# Varying a nanobody against an archaeal cupin

The target was a cupin domain-containing protein, possibly one domain of a longer chain, from Candidatus Methanoperedens nitroreducens. The site lay on a patch of beta strands and neighboring loops, and the binder was a nanobody. Every structure and every gain or loss described here is a computational estimate, not a measurement.

Target sequence: MIEMKDALQTAPTVYTLLMENDRVRVLDVRVKPGEKVAMHAHPDHVAYVLGGQRLKFTSKDGKSKEYELKAGQVLWIEAGPHSVENISKVEAHVIMVELKPLIRPEIL

Starting nanobody: EVQLVESGGGVVQPGGSLRLSCVASRIDLSDFATAWYRQTPGNQRDWLATIRSDGRTIYADSVKGRFTVSRDNAKNTVYLQMNSLRPEDTALYYCRDETFNYWGQGTLVTVSS

Computed backbone of the complex, before any changes:
């Protein structure tokens, strides 16, 4: 198993915990213009975009892709590692809902 | 702008096989999950299969064992191999990017004797 660094540990100034229970963890995400966020991982999650423009994402293999954020977007994003850089002059602001697996007790 | 284009649909007899293709432009299918759906008139689109960016595949019970989804990263193409086709598989088949919700226009599959 490859251990991936957690977002809150990696970038506590970018990720703020809004709530957490046994099913989800909800984060407020703010990436300032020009800010770079080191490689970290999320589980499968939904991102609701509140604001931003262009971000550069770099995957574990070093490949980079740029994506344009638009307020009101709702995105499904698979689990995995990335780093991110805000290459625009607009703060990126996202509400992120991370999914947790459903835990079911064994039947005795 | 992002485009997904399905092809490979046609008319086939029961028990036959078809392979559908979904070719993408301006989105790299190796970065995201891609899914296949089908739709009959008057009904919602039914999910059939997903291939995740890491290559793992997930199937609806109705097609498990008969359909196989795969991806060719060099061609930016996702495939749906459909075997043991039945009349109830007659539908318009769509591919979809699950992250940004782009859809193709669909390709028609008709299974009839």
């Amino acid at each position: 198993m490859i251990e991936m660094k957690d977002a809150l540990q990696t970038a506590p100034t970018v990720y703020t915990l809004l709530m957490e229970n046994d099913r989800v963890r909800v984060l407020d995400v703010r990436v300032k213009p020009g800010e770079k966020v080191a490689m970290h991982a999320h589980p499968d999650h939904v991102a609701y975009v509140l604001g931003g423009q262009r971000l550069k994402f770099t995957s574990k293999d070093g490949k980079s892709k740029e994506y344009e954020l638009k307020a009101g977007q709702v995105l499904w994003i698979e689990a995995g590692p990335h780093s991110v850089e805000n290459i625009s002059k607009v703060e990126a602001h996202v509400i992120m809902v991370e999914l947790k697996p459903l835990i079911r007790p064994e039947i005795l | 702008e992002v485009q997904l284009v399905e092809s490979g649909g046609g008319v086939v007899q029961p028990g036959g096989s078809l392979r559908l293709s979904c070719v993408a432009s301006r989105i790299d299918l190796s970065d995201f999950a891609t899914a296949w759906y089908r739709q009959t008139p008057g009904n919602q689109r039914d999910w059939l299969a997903t291939i995740r960016s890491d290559g793992r595949t997930i199937y609806a019970d109705s097609v498990k064992g008969r359909f196989t989804v795969s991806r060719d990263n060099a061609k930016n193409t996702v495939y749906l191999q459909m075997n043991s086709l039945r009349p109830e598989d007659t539908a318009l088949y769509y591919c979809r990017d699950e992250t940004f919700n782009y859809w193709g226009q669909g390709t028609l599959v008709t299974v009839s004797s």

On the target, the strands presented Lys65, Tyr67 and the stretch from Gln73 to Ile77, while the loops supplied Asp44, Glu78 and Ala79. Residues are numbered sequentially along each chain, not by an antibody scheme. Each variant was built on the working design, meaning the best so far, and compared with it.

## CDR1 and CDR2 around the acidic loops

The first variant changed the binder's Arg52 to Leu and Ser53 to Tyr. Arg52 had formed salt bridges with the target's Asp44 and Glu78, and Ser53 had hydrogen-bonded to Glu78 through both backbone and side chain. Predicted affinity decreased, and no reliable complex emerged. Putting two largely hydrophobic groups against carboxylates was a plausible cause, though their effects could not be separated.

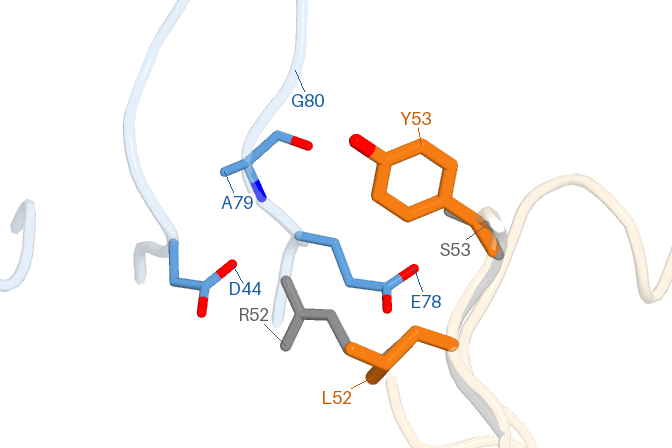
Arg52 to Leu and Ser53 to Tyr, laid onto the earlier complex near target Asp44 and Glu78, with old side chains gray, new ones orange and target residues blue. Only one of the repeated predictions is pictured each time, with dashes for its possible hydrogen bonds; a bond that most other predictions lack is treated as absent in the text.

Next came Ala33 to Gly, at a CDR1 residue whose backbone hydrogen-bonded to the target's Glu78. This gave a better predicted binder, which became the working design. The contacts did not explain why: Gly33 only grazed Glu78, the binder's Arg52 lost its salt bridge to that residue, and the binder's Glu98 now sat close to it, like charge against like. Removing the methyl group may have relieved crowding or freed the backbone.

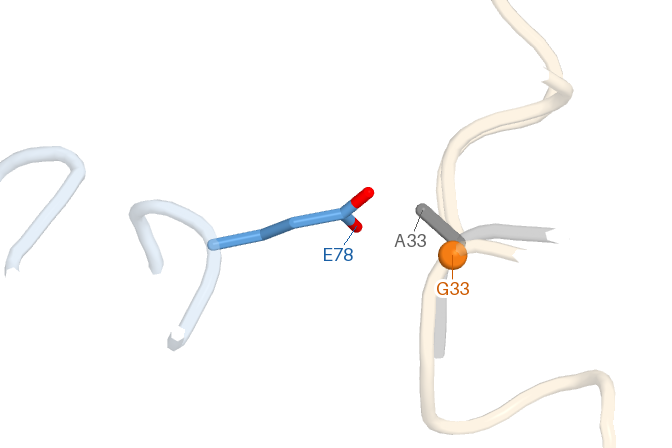
Ala33 to Gly beside the target's Glu78.

## The aromatic patch and its borders

Asp31 to Tyr was combined with Phe32 to Trp. Asp31 had made a salt bridge with the target's Lys65 and a hydrogen bond to Tyr67, against which Phe32 rested. The computed effect on binding was strongly unfavorable, with no convincing placement of the nanobody. The pair removed a complementary charge and added considerable bulk, and either could have been responsible.

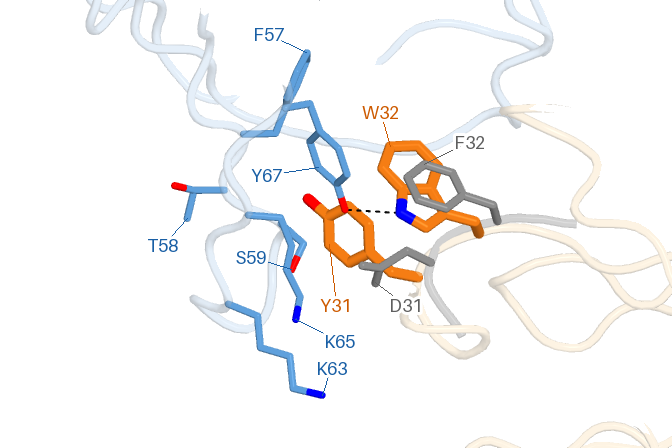
Asp31 to Tyr and Phe32 to Trp near the target's Lys63, Lys65 and Tyr67.

Another variant took Phe32 to Tyr and Phe100 to Gly. Both rings had lain against the target's Tyr67, and Phe100, in CDR3, also reached Leu75. Carrying these, the nanobody was predicted to be a much weaker binder, and its position became uncertain. I would suspect the loss of an entire hydrophobic ring at 100 before the added hydroxyl at 32, but neither was tested alone.

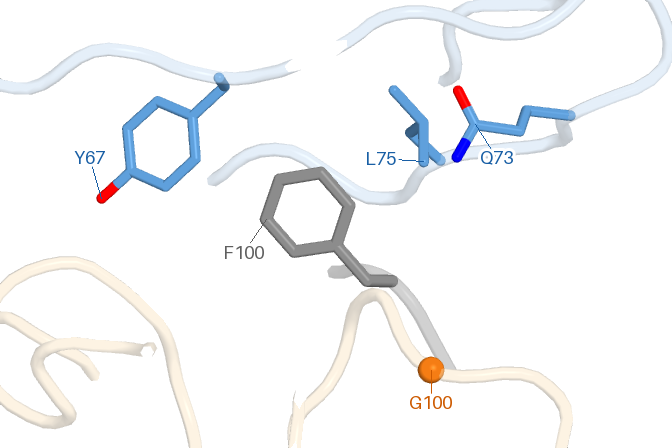
Phe100 to Gly, laid onto the earlier complex beside the target's Tyr67, Gln73 and Leu75.

Phe32 to Leu with Ser53 to Asp altered the same Tyr67 contact together with the serine that bonded to the target's Glu78. The prediction was a large loss of affinity. There was no dependable model to inspect, but an aspartate facing Glu78 would be expected to repel it, whatever the smaller leucine contributed.

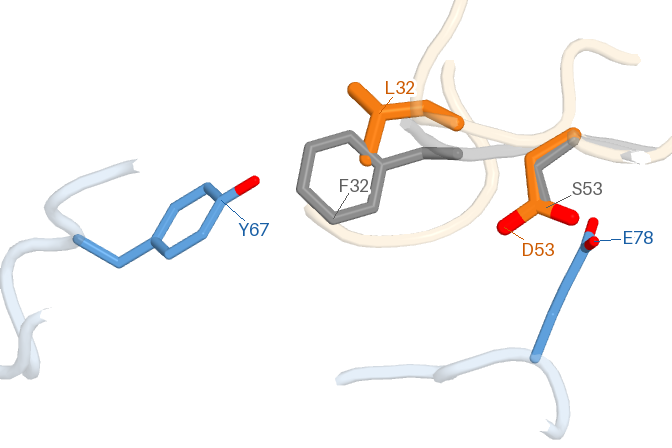
Phe32 to Leu and Ser53 to Asp with the target's Tyr67 and Glu78.

## Positions facing Glu78

Gly33 to Lys and Ser53 to Asn replaced two residues facing the target's Glu78, one touching it lightly and the other hydrogen-bonded to it. When they were introduced, modelled binding was greatly weakened and no clear arrangement remained. Lysine would complement the glutamate in charge, but there may have been no room for it at 33. The asparagine's share was unknown.

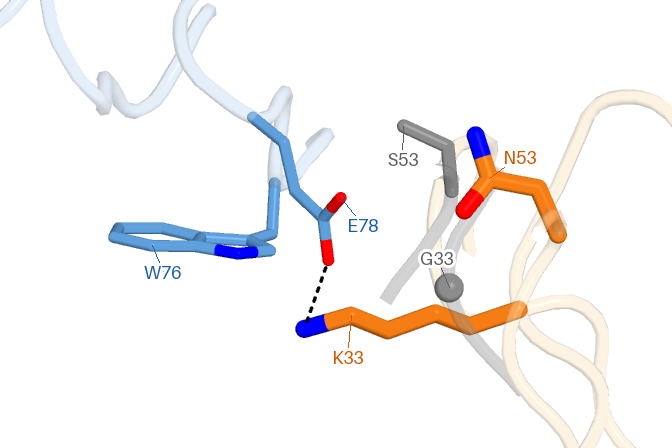
Gly33 to Lys and Ser53 to Asn near the target's Trp76 and Glu78.

Ser53 to Arg was then paired with Glu98 to Asn, exchanging the hydrogen-bonding serine and the binder carboxylate that lay close to the target's Glu78. Predicted affinity increased, and both substitutions were carried forward. Arg53 kept the backbone hydrogen bond, lay along Glu78 and donated hydrogen bonds to the backbone of Glu78 and Ala79. Asn98 merely brushed Trp76. The longer side chain's reach, the removal of a repulsion, or both could account for the gain.

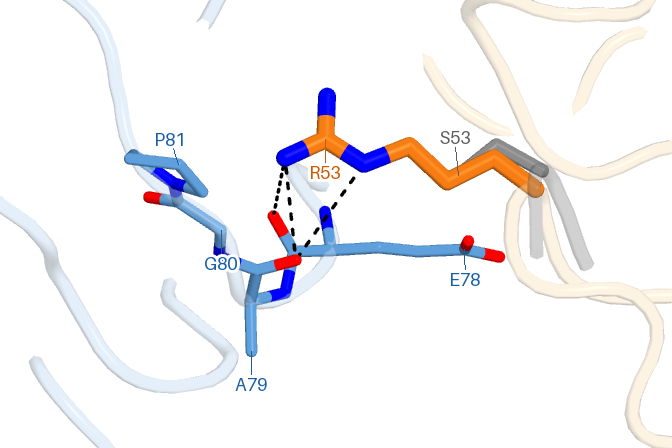
Ser53 to Arg against the target loop from Glu78 to Pro81.

## The lysines and the Trp76 strand

Asp28 to Thr and Thr99 to Asn affected two separate parts of the interface. Asp28 had formed salt bridges with the target's Lys63 and Lys65, while Thr99 had leaned on Trp76 and hydrogen-bonded to its backbone. The result was a far worse predicted binder, without a trustworthy complex. Threonine could not replace the charge pairing, and asparagine may have been too polar for the strand's hydrophobic surroundings.

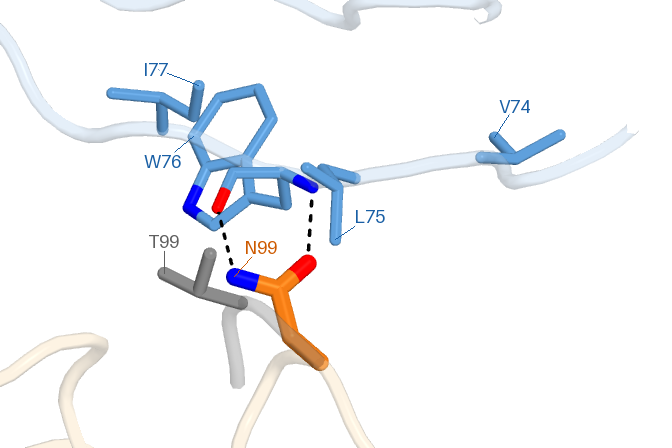
Thr99 to Asn beside the target strand from Val74 to Ile77.

The same two binder residues, with the same contacts, were next changed as Asp28 to Asn and Thr99 to Ile. The computed effect was again strongly unfavorable, and the binding geometry was unresolved. Asparagine kept the shape of aspartate without its charge, and isoleucine lacked threonine's hydroxyl. Both variants were consistent with a need for an acid at 28, but neither isolated it.

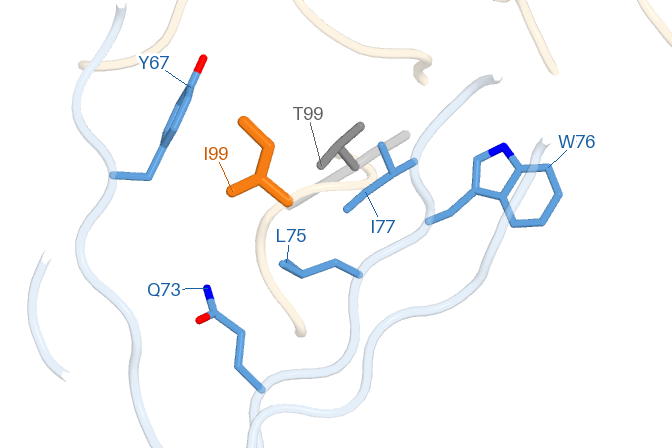
Thr99 to Ile near the target's Tyr67, Leu75, Trp76 and Ile77.

## Across CDR1 and CDR2

Ile58 to Ala shortened a CDR2 residue that had no persistent contact with the target. By prediction, this binder was about as strong as the working design, which was retained. The alanine made no lasting contact either, as expected for a position outside the interface.

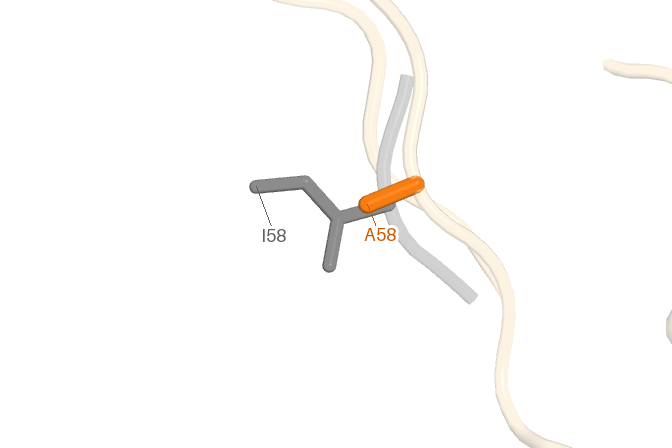
Ile58 to Ala, with no target residue close enough to be drawn.

Asp31 to Lys came with Arg53 to Tyr. The aspartate had paired with the target's Lys65, and the arginine had bonded to the Glu78 and Ala79 loop. A large loss of affinity was predicted, and the nanobody had no well-defined placement. The pair probably worked against the electrostatics at both ends, setting lysine against lysine and withdrawing a positive charge from the acidic loop.

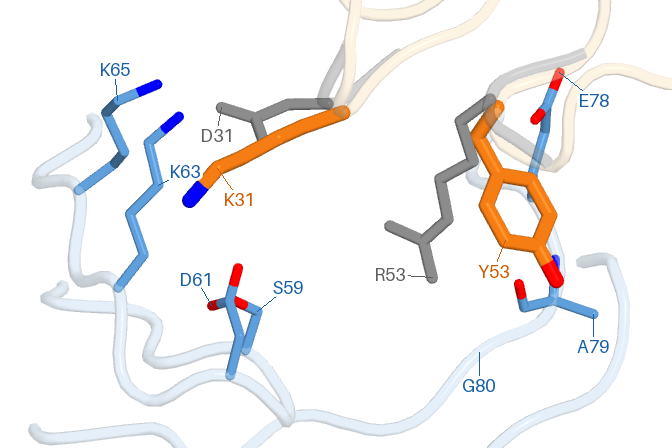
Asp31 to Lys and Arg53 to Tyr, laid onto the earlier complex near the target's Lys63, Lys65, Glu78 and Ala79.

Gly33 to Arg was made alone, where the glycine had only light contact with the target's Glu78. Modelled binding was severely weakened, leaving no credible complex. Since a positive charge should suit nearby Asp44 and Glu78, size was the likelier problem, in agreement with the earlier lysine variant.

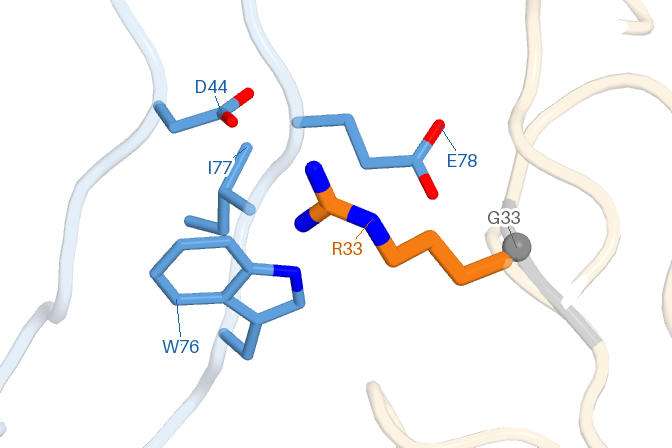
Gly33 to Arg, laid onto the earlier complex near the target's Asp44, Trp76, Ile77 and Glu78.

Arg52 to His replaced the side chain that formed a salt bridge with the target's Asp44 and rested against Glu78. Predicted affinity decreased. His52 still lay against Glu78 and hydrogen-bonded to it, but the Asp44 bridge was gone. A shorter, mostly neutral side chain apparently could not make up for arginine's reach and charge.

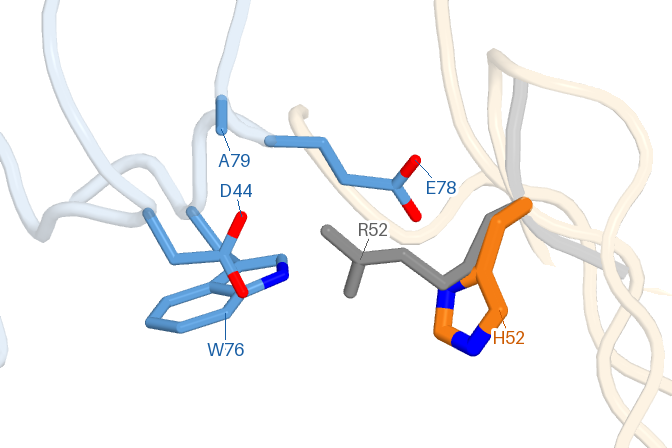
Arg52 to His with the target's Asp44, Trp76, Glu78 and Ala79.

## Backbone contacts at Trp76 and Glu78

Phe32 to Met and Thr99 to Met changed the ring lying on the target's Tyr67 and the threonine contacting Trp76 and its backbone. This made a better predicted binder, and the pair entered the working design. Met99 formed a backbone-to-backbone hydrogen bond with Trp76, Met32 only skimmed Glu78, and the binder's Gly33 gained a backbone hydrogen bond to Glu78. The flexible methionines may have let both loops settle against the target, although neither could be credited individually. Evidently an aromatic ring at 32 was dispensable in this combination.

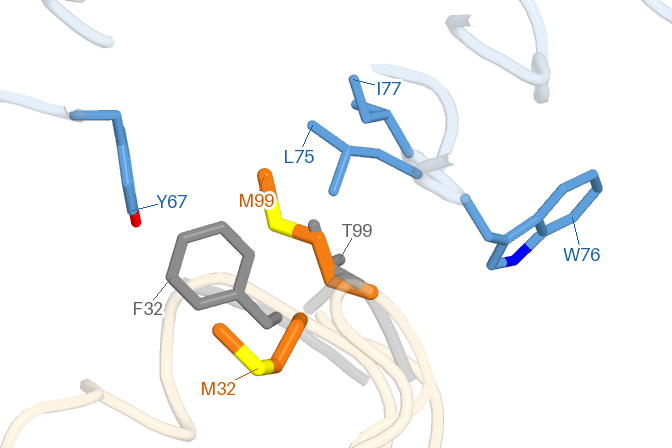
Phe32 to Met and Thr99 to Met near the target's Tyr67, Leu75, Trp76 and Ile77.

Met99 to Val then altered the residue whose backbone paired with the target's Trp76. The computed effect was strongly unfavorable. Val99 made only glancing contacts from Val74 to Ile77, and the backbone bond disappeared. Elsewhere, the binder's Asp31 lost a hydrogen bond to Tyr67 and its Asp54 came near the like-charged Glu78, suggesting a wider shift. Valine perhaps offered neither methionine's reach nor the hydroxyl of the similarly shaped threonine.

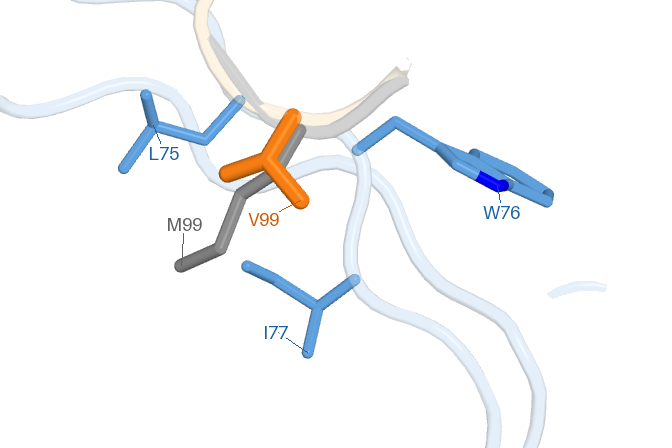
Met99 to Val beside the target's Leu75, Trp76 and Ile77.

Gly33 to Ala restored the original residue, at a point where the glycine backbone bonded to the target's Glu78. The variant was predicted to be a weaker binder. Ala33 was left with marginal contact to Glu78, and the bond from the binder's Asp31 to Tyr67 was lost. Alanine had made the Glu78 bond in the starting design, so it was not inherently unable to. Still, glycine had now been preferred in two backgrounds, consistent with a tight space.

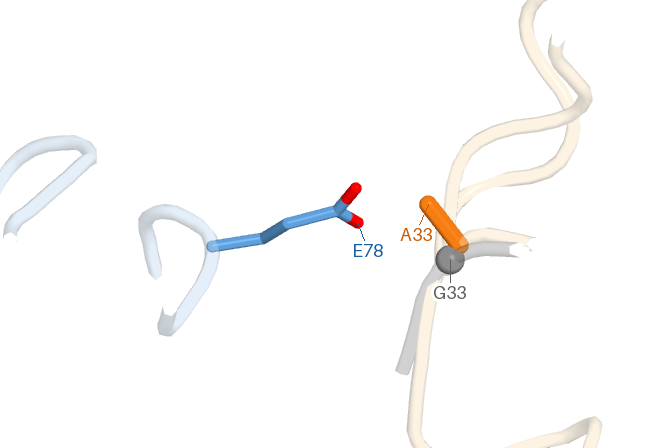
Gly33 to Ala next to the target's Glu78.

## Around Lys65 and Tyr67

Ser30 to Asp changed a CDR1 residue that had scarcely reached the target's Lys63. The prediction was a gain of affinity, and the substitution was kept. Asp30 formed a salt bridge with Lys65, while the binder's Asp31 lost its own. Because one bridge replaced another, the benefit may have come from better geometry or from more negative charge near the two lysines.

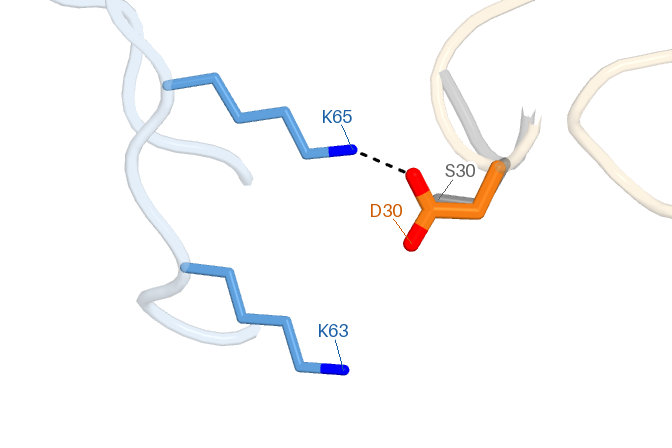
Ser30 to Asp near the target's Lys63 and Lys65.

Asp31 to Tyr was combined with Phe100 to His. Asp31 had rested against the target's Lys65 and hydrogen-bonded to Tyr67, while Phe100 covered Tyr67 and Leu75. With both introduced, modelled binding was greatly weakened. His100 kept the same neighbors, but Tyr31 only grazed Phe57, and both the Asp30 salt bridge and the Gly33 backbone bond were lost. The tyrosine may have displaced CDR1, and the more polar histidine may also have suited the hydrophobic patch less well.

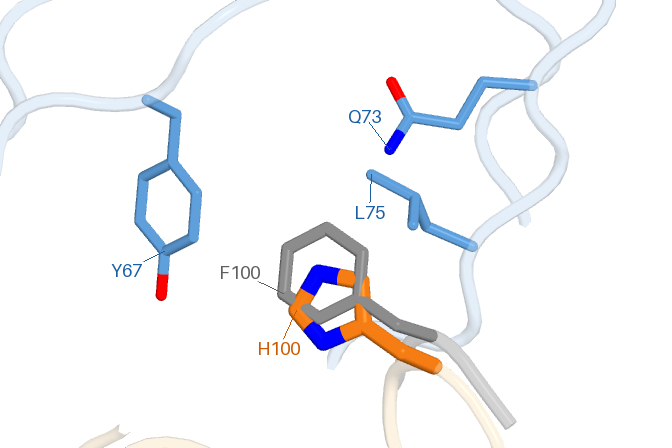
Phe100 to His against the target's Tyr67, Gln73 and Leu75.

## The resulting interface

The best design overall carried Ser30 to Asp, Phe32 to Met, Ala33 to Gly, Ser53 to Arg, Glu98 to Asn and Thr99 to Met. It was predicted to bind far better than the starting nanobody, although confidence in its modelled interface was only moderate.

Final nanobody: EVQLVESGGGVVQPGGSLRLSCVASRIDLDDMGTAWYRQTPGNQRDWLATIRRDGRTIYADSVKGRFTVSRDNAKNTVYLQMNSLRPEDTALYYCRDNMFNYWGQGTLVTVSS

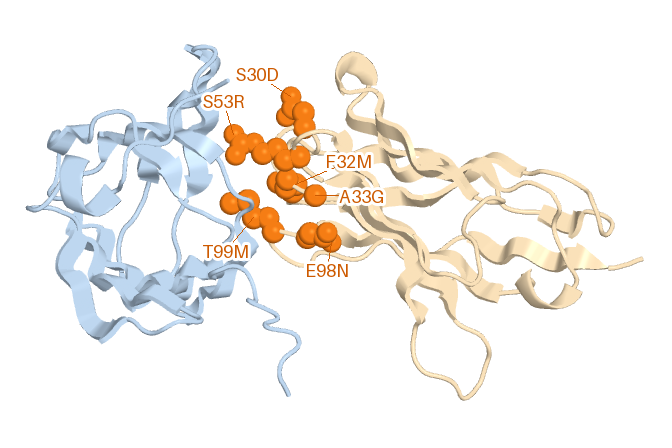
The whole final complex, with the target pale blue, the binder pale orange and side chains that differ from the start shown as orange spheres.

The predictions favored a binder with acids at one end of the site, bases at the other and hydrophobic side chains between. The binder's Asp28 and Asp30 paired with the target's Lys65, and Asp31 hydrogen-bonded to Tyr67. At the acidic loops, Arg52 reached Asp44 and Arg53 bonded to Glu78. In the middle, Phe100 covered Tyr67 and Leu75, while Met99 lay against Tyr67 and Ile77 and paired with the backbone of Trp76. Gly33 brought its own backbone to Glu78. Met32 and neutral Asn98 each arrived with a partner substitution, so their individual value remained uncertain.

Single substitutions argued most clearly against adding a side chain at binder position 33, using histidine at 52, or shortening Met99 to valine. Paired substitutions suggested, less firmly, avoiding loss of the acids at 28 and 31, loss of the phenyl ring at 100, and negative charge close to the target's Glu78.